A tryptophan, set in a strand near a methionine and a tyrosine, was the landmark of this site on HisH, a subunit of bacterial imidazole glycerol phosphate synthase. Facing it was a 64-residue minibinder with three helices. All the structures here were generated by a model, and the effects on binding were predicted from them rather than measured.

The target: MAEPRPVLLLDYGVGNLASVQRALEHAGARVTVSADVDDRSPILLPGVGAFGAAVDKLGARFGELQQVARAGRPLLGICLGMQLLFDQSHEHGVHRGLGLVPGTVEALPKDVVVPHMGWAATSGGDVVYFCHSFGVRPGPHTTSTVEHGGRWTAAVRKDSVAGFQFHPEKSGATGLSLLRGWVAGLPT

The starting binder: MKKIDWKEEFEEMKKKSEEDNWTKEDLIDFKNDIIEMKEFEDIDDEEDFLEYLILLKKYIKVKN

Predicted structure:
């Protein structure tokens, strides 16, 4: 039986972490929920709500996340957490992101349903749960896309940094399989 | 301007939950998460969303 992989679920004061923690545990992680970035653990960066508020709530951890990710620490951003990985967001002004993946978070087009909330298939065929009003257009590090008023990044990977725009913890067996893939790929 | 079809969303959620054999606890967690996310997105469709919540609460109650 494989040993559970340690994962830090970063609690910076946003969202309900219980569903994320339970999904990570089912995916084979030993989860520590903490407000503090530690020296070694792979990190799951969750988030819902406004980009600017999340940057404010991260505080000093913003710079810490940049440092550890650039040093090779595995980091998975989910929903708002994926958006935080990019250079900047145009959500209610202009806010700098972590700058770990090139790109800009921008509003979904006005001629489709906003927010994009519900089940949708990614370009890889996975049916997963989305809930977002802003997105990132596909770029060189995009690994899957979703159609909602054009093509949008559904998943991204650059070096040790990865992101899902959807909520794998709300996506049933498919979401669990995707989380399991991330946990299984973590360094031993 | 297109708006969320909450009746269709309920039927899609129900279909997915049955395909994946969601427990009552999974449904309760999903309900709470949807309420929280709806609040953050500031959507002006309160009557339709309340109907969705009534349907979802009823579905949870008869589960198991």
């Amino acid at each position: 039986m494989a040993e559970p992989r340690p994962v830090l679920l970063l609690d910076y004061g946003v969202g309900n972490l219980a569903s994320v923690q339970r999904a990570l545990e089912h995916a084979g992680a030993r989860v520590t929920v903490s407000a503090d970035v530690d020296d070694r653990s792979p990190i799951l960066l969750p988030g819902v709500g406004a980009f600017g508020a999340a940057v404010d709530k991260l505080g000093a951890r913003f710079g810490e996340l940049q440092q550890v990710a650039r040093a090779g620490r595995p980091l998975l951003g989910i929903c708002l957490g994926m958006q935080l990985l990019f250079d900047q967001s145009h959500e209610h002004g202009v806010h700098r992101g972590l700058g770990l993946v090139p790109g800009t978070v921008e509003a979904l087009p006005k001629d489709v349903v906003v927010p994009h909330m519900g089940w949708a298939a990614t370009s890889g065929g996975d049916v997963v749960y989305f809930c977002h009003s802003f997105g990132v257009r596909p770029g060189p590090h995009t690994t899957s896309t979703v159609e909602h008023g054009g093509r949008w990044t559904a998943a991204v990977r650059k070096d040790s940094v990865a992101g899902f725009q959807f909520h794998p913890e709300k996506s049933g067996a498919t979401g669990l399989s995707l989380l399991r893939g991330w946990v299984a790929g973590l360094p031993t | 301007m297109k708006k969320i079809d909450w009746k269709e969303e309920f039927e899609e959620m129900k279909k997915k939950s049955e395909e994946d054999n969601w427990t009552k606890e999974d449904l309760i967690d999903f309900k709470n998460d949807i309420i929280e996310m709806k609040e953050f997105e500031d959507i002006d469709d309160e009557e339709d969303f309340l109907e969705y919540l009534i349907l979802l609460k009823k579905y949870i109650k008869v589960k198991n």

The binder's N-terminal tail lay against target Val113 and Pro115, and its first helix met target Met117 and that tryptophan, Trp119. Its second helix reached target Arg22, Tyr129, Cys131 and Lys170. A script chose the mutations, building each mutant on the running best.

## Mutant 1: positions 9, 37 and 56

The mutations were Glu9 to Gln, Met37 to His and Leu56 to Met. Glu9 had grazed target residues 117 to 119, Met37 had rested against target Tyr129, Cys131, His167 and Lys170, and Leu56 had no lasting contact.

With these mutations, predicted binding came out stronger than for the starting design, and all were kept. Gln9 and His37 hydrogen-bonded to the target backbone at Met117 and Cys131, respectively, while Met56 stayed off the interface. Satisfying those backbone groups plausibly helped, though no mutation was tested alone.

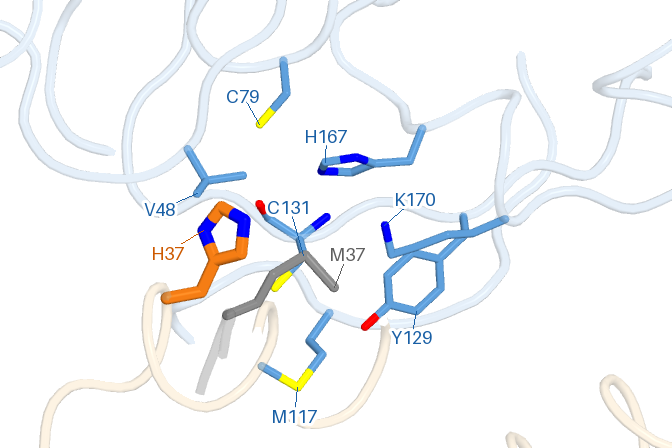
Binder Met37 (gray) to His (orange), with target residues in blue, including Tyr129, Cys131 and His167. The close-ups each come from a single predicted structure, whose polar contacts are dashed; the text goes by what most predictions agree on, which may be fewer bonds.

## Mutant 2: positions 41, 44 and 50

Next came Glu41 to Met, Asp44 to Val and Leu50 to Gln. In the running best, none of the old residues touched the target consistently.

Predicted binding improved, and this became the running best. Only Met41 reached the target, settling against its Pro115 and Met117. That nonpolar patch probably suited a flexible, greasy side chain better than a carboxylate.

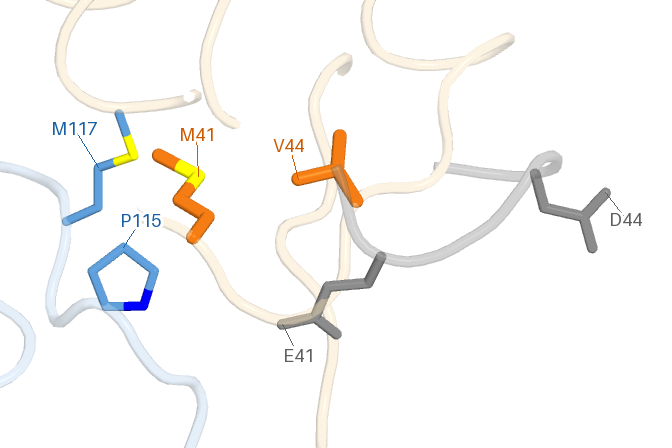
Glu41 to Met and Asp44 to Val, with target Pro115 and Met117 and the old binder overlaid on the new pose.

## Mutant 3: positions 1, 43 and 62

This mutant combined Met1 to Gly, Ile43 to Gly and Val62 to Glu. Met1 had brushed target Lys110, and the others had no steady partner.

The mutations made modelled binding stronger and were carried forward. Gly1 formed a backbone-to-backbone hydrogen bond with target Lys110, while positions 43 and 62 remained out of contact. Glycine's flexibility may have let the tail lie closer to the target loop.

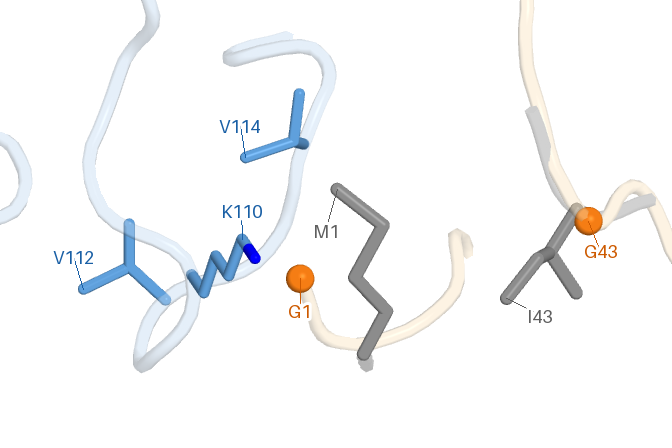
Met1 to Gly and Ile43 to Gly, with target Lys110, Val112 and Val114.

## Mutant 4: positions 2, 9 and 16

The changes were Lys2 to Tyr, Gln9 to His and Lys16 to Trp. Lys2 had paired its backbone with target Val112 and Val114, Gln9 had bonded to target Met117, and Lys16 had leaned on target Trp119.

The predicted hold was far looser, and the mutant was dropped. Tyr2 preserved the pairing and Trp16 added contact with target Val127, but His9 and Gly1 lacked the earlier hydrogen bonds. Extra aromatic bulk apparently could not replace them.

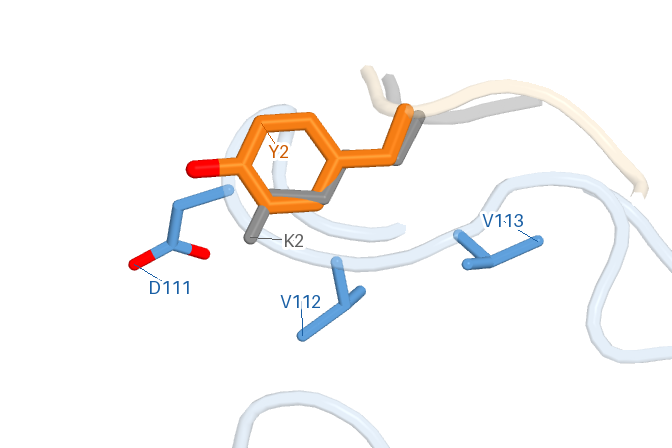
Lys2 to Tyr, with target Asp111, Val112 and Val113.

## Mutant 5: positions 3, 9 and 12

Lys3 to Val came with Gln9 to Asp and Glu12 to Lys. Lys3 had skimmed target Val113, while Gln9 and Glu12 had bonded to the target backbone at Met117 and Trp119.

With this set, computed binding came out far weaker than for the running best, which stood. Lys12 kept its predecessor's contacts, but Asp9 bonded to target Trp119 instead of Met117. Binder Ile4 left target Pro115 and Met117, and Gly1 lost its bond, suggesting a dislodged tail.

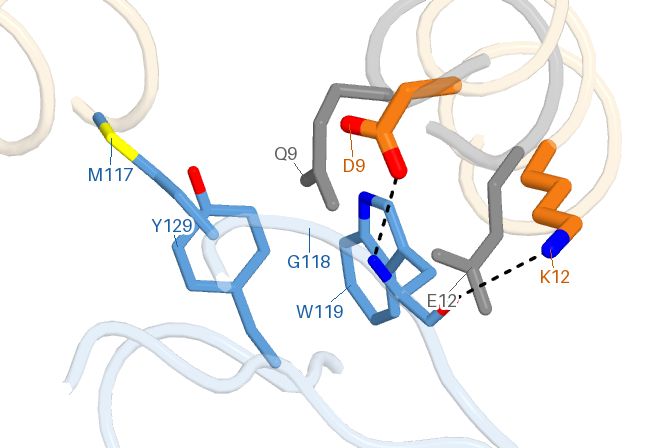
Gln9 to Asp and Glu12 to Lys, with target Met117, Gly118 and Trp119 and the old binder overlaid on the new pose.

## Mutant 6: positions 12, 30 and 34

Here the mutations were Glu12 to Pro, Phe30 to Tyr and Ile34 to Val. Glu12 had engaged target Trp119, Phe30 had nestled against target Trp119, Tyr129 and Lys170, and Ile34 had touched target Met117.

Predicted binding suffered badly, so none was kept. Tyr30 gained a hydrogen bond to target Tyr129 but left Lys170. Target Met117 lost its contacts with binder positions 34 and 41 and its bond from Gln9. Proline, lacking a backbone NH, may also have distorted the first helix.

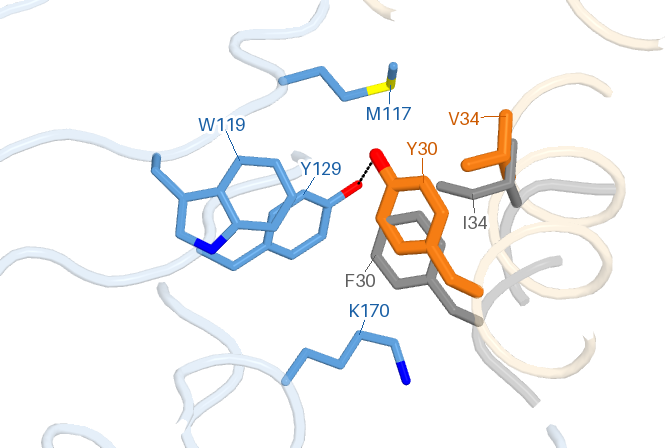
Phe30 to Tyr and Ile34 to Val, with target Met117, Trp119, Tyr129 and Lys170.

## Mutant 7: positions 1, 25 and 40

Gly1 to Val joined Glu25 to Tyr and Phe40 to Met. Gly1 had bonded to target Lys110, Glu25 had formed a salt bridge with target Arg22, and Phe40 had covered target Gly49.

These mutations made predicted binding weaker and were discarded. Met40 reached target Ala50 as well as Gly49, but the Lys110 bond and the salt bridge disappeared, and binder Met41 slipped off target Met117. The scattered losses probably outweighed the gains.

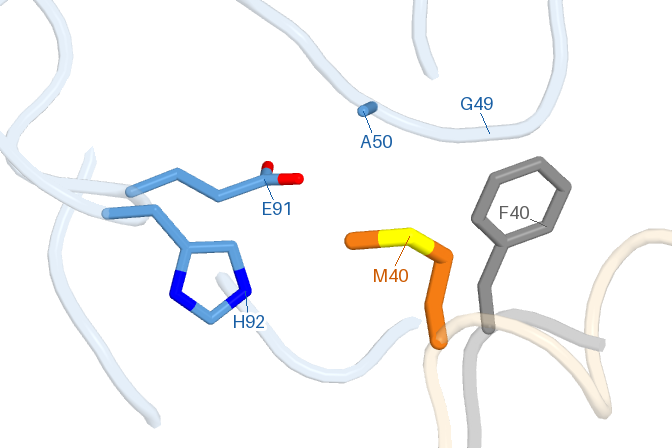
Phe40 to Met, with target Gly49, Ala50, Glu91 and His92.

## Mutant 8: positions 2, 25, 29 and 36

The changes were Lys2 to Leu, Glu25 to Leu, Asp29 to Glu and Glu36 to Arg. Lys2 had paired with the target loop, Glu25 and Asp29 had bridged to target Arg22, and Glu36 had contacted target Gly15 and Val48.

The modelled hold was neither clearly tighter nor looser, so the running best stayed. Leu2 retained the backbone pairing and Glu29 the salt bridge. The bridge from position 25 and the bond from Gly1 both vanished, suggesting that neither was essential.

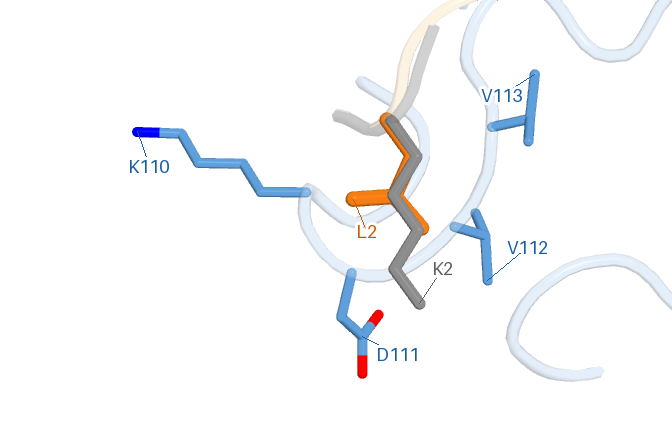
Lys2 to Leu, with target Lys110 through Val113.

## Mutant 9: positions 4, 9 and 25

This mutant carried Ile4 to Val, Gln9 to Glu and Glu25 to Asp. Ile4 had spanned target Val113, Pro115 and Met117, with Gln9 bonded to target Met117 and Glu25 to target Arg22.

With these mutations, predicted binding came out weaker than for the running best, and they were set aside. The shorter Val4 no longer reached target Val113, and Asp25 scarcely met Arg22. Glu9 lost the backbone bond, perhaps because a carboxylate cannot donate a hydrogen bond as an amide can.

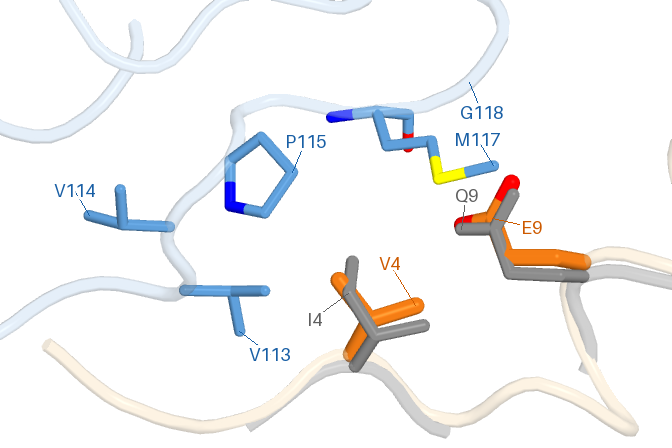
Ile4 to Val and Gln9 to Glu, with target Val113, Pro115 and Met117.

## Mutant 10: positions 12, 20 and 41

Glu12 to Trp was tried with Asp20 to Gln and Met41 to Ile. Glu12 had bonded to target Trp119, Asp20 had touched target Gly172, and Met41 had lain across target Pro115 and Met117.

Computed binding suffered heavily, leaving the running best unchanged. Trp12 lay against target Gly118 and Trp119 without the hydrogen bond, Gln20 kept its contact, and Ile41 reached only Pro115. A branched isoleucine may have lacked methionine's reach.

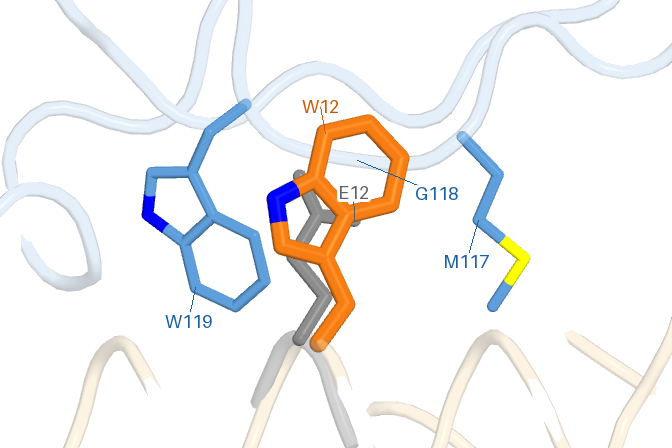
Glu12 to Trp, with target Met117, Gly118 and Trp119.

## Mutant 11: positions 2, 12, 25 and 33

The set was Lys2 to Ala, Glu12 to Ala, Glu25 to Tyr and Asp33 to Asn. Lys2 and Glu12 had bonded to the target backbone, while Glu25 and Asp33 had bridged to target Arg22 and Lys170.

The mutations made predicted binding far weaker and were not kept. Those backbone bonds and salt bridges all disappeared, although Tyr25 hydrogen-bonded to target Arg22 and Asn33 still touched Lys170. Losing tail pairing and charge pairing together was the likely cost.

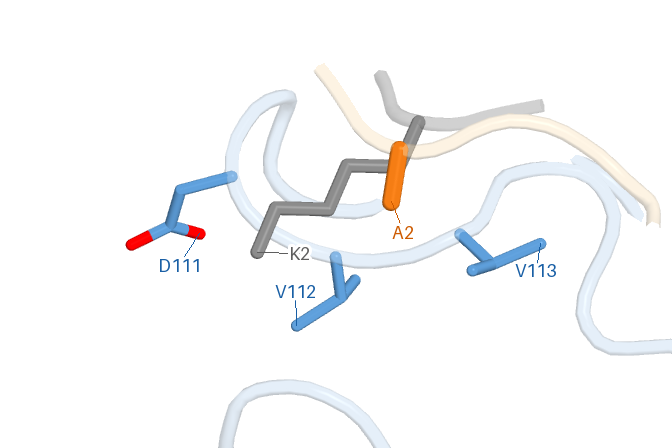
Lys2 to Ala, with target Asp111, Val112 and Val113.

## Mutant 12: positions 12, 18, 25 and 39

The changes were Glu12 to Asp, Glu18 to Lys, Glu25 to Gln and Glu39 to Lys. Glu12 had engaged target Trp119 and Glu25 target Arg22, while the other two had no regular contact.

The predicted hold was tighter, making this the running best. Asp12 and Gln25 only grazed their former partners, and neither lysine found one, so the mutated residues' contacts did not explain the gain. Elsewhere, binder His37 gained a hydrogen bond to target His167, and binder Asn32's backbone gained one to target Asn16. A subtle shift in fit, or the reduced negative charge, may have helped.

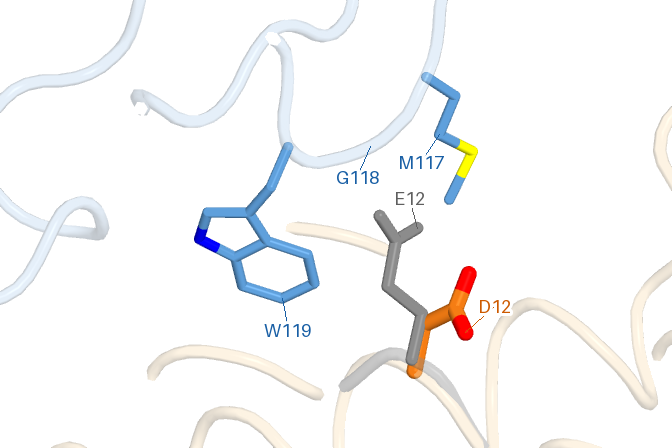
Glu12 to Asp, with target Met117, Gly118 and Trp119.

## Mutant 13: positions 1, 16 and 41

Gly1 to Ser accompanied Lys16 to Phe and Met41 to Arg. Gly1 by now only brushed the target loop, Lys16 rested on target Trp119, and Met41 covered target Pro115 and Met117.

With this trio, modelled binding came out far weaker than for the running best, which was retained. Phe16 added contacts with target Ser171 and Gly172, but Arg41 lost target Met117 and binder Lys2 lost its backbone pairing. A charge on the nonpolar patch and a loosened tail could each have contributed.

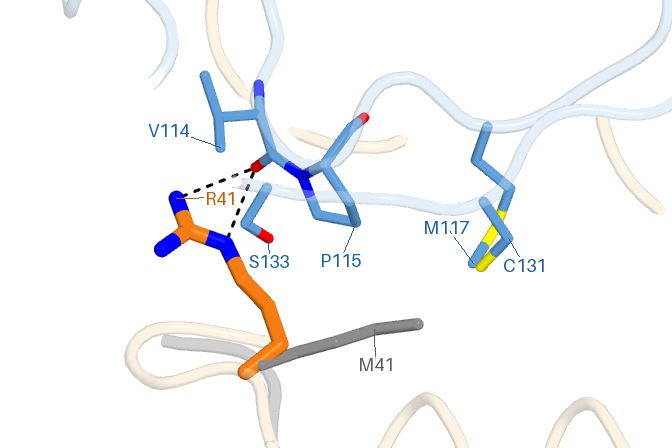
Met41 to Arg, with target Val114, Pro115 and Met117.

## Mutant 14: positions 1, 34 and 36

The mutations were Gly1 to Leu, Ile34 to Pro and Glu36 to Asp. Ile34 had pressed against target Met117, while the others made only glancing contacts.

Predicted binding suffered greatly, and the mutant was dropped. Pro34 still touched target Met117, but binder Lys2 came unpaired and Ile4 left target Val113. Proline may have strained the second helix, or leucine may have disturbed the tail.

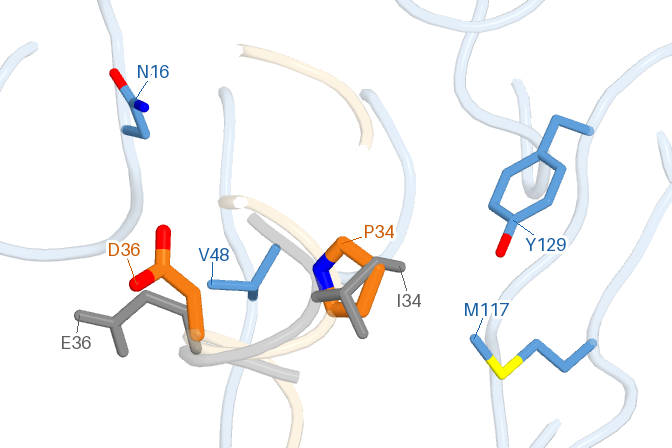
Ile34 to Pro and Glu36 to Asp, with target Asn16, Val48, Met117 and Tyr129.

## Mutant 15: positions 16, 37, 40 and 41

Lys16 to Met came with His37 to Glu, Phe40 to Asp and Met41 to Asp. Lys16 had touched target Trp119, and His37 had bonded to target His167. Phe40 had covered target Val48 through Ala50, and Met41 target Pro115 and Met117.

These mutations made computed binding far weaker and were discarded. Met16 kept its contact and Glu37 bonded to the backbone of target Gly49, but both aspartates hardly reached the target. Short, charged side chains were probably poor substitutes on these largely nonpolar surfaces.

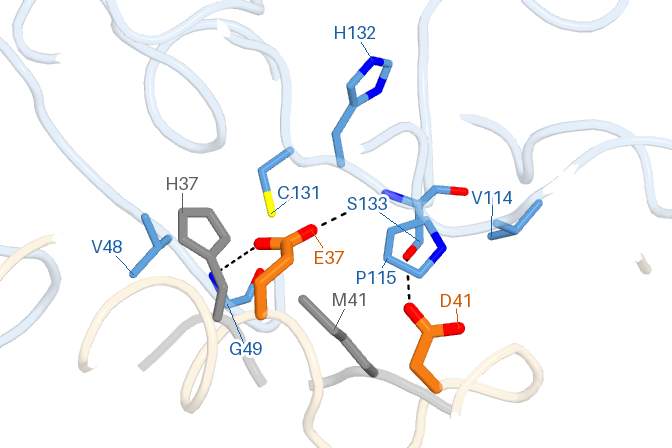
His37 to Glu and Met41 to Asp, with target Gly49, Pro115 and Cys131.

## What the predictions favored

The best design overall was mutant 12, which included the mutations of mutants 1, 2 and 3. Its interface was modelled with confidence, and its predicted binding was far better than the starting design's.

Its sequence: GKKIDWKEQFEDMKKKSKEDNWTKQDLIDFKNDIIEHKKFMDGVDEEDFQEYLILMKKYIKEKN

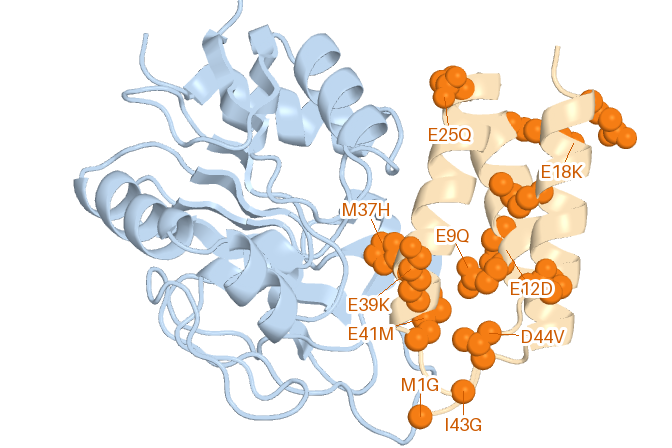
The final complex, with the target pale blue, the binder pale orange and side chains that differ from the start as orange spheres.

Because mutations always came in groups, the preferences at single positions remained inferences. The predictions favored hydrogen bonds to the target's backbone: binder position 2 paired with target Val112 and Val114, and a glutamine at 9 bonded to target Met117. Mutants with His, Asp or Glu at 9 all fared worse.

They also favored nonpolar cover, with binder Ile4, Trp6, Ile34 and a long, flexible Met41 around target Met117. Binder Trp22 and Phe30 supplied aromatic rings against target Trp119, as Phe40 did over target Val48 through Ala50. Polar partners completed the interface: a histidine at 37 by target Cys131 and His167, acids at 26 and 29 for target Arg22, and an acid at 33 for target Lys170. The salt bridge from position 25 appeared dispensable.

The predictions went against mutants that put proline in the contacting helices, placed charge at 40 or 41, shortened the nonpolar side chains around target Met117, or unpaired the binder's tail from the target loop.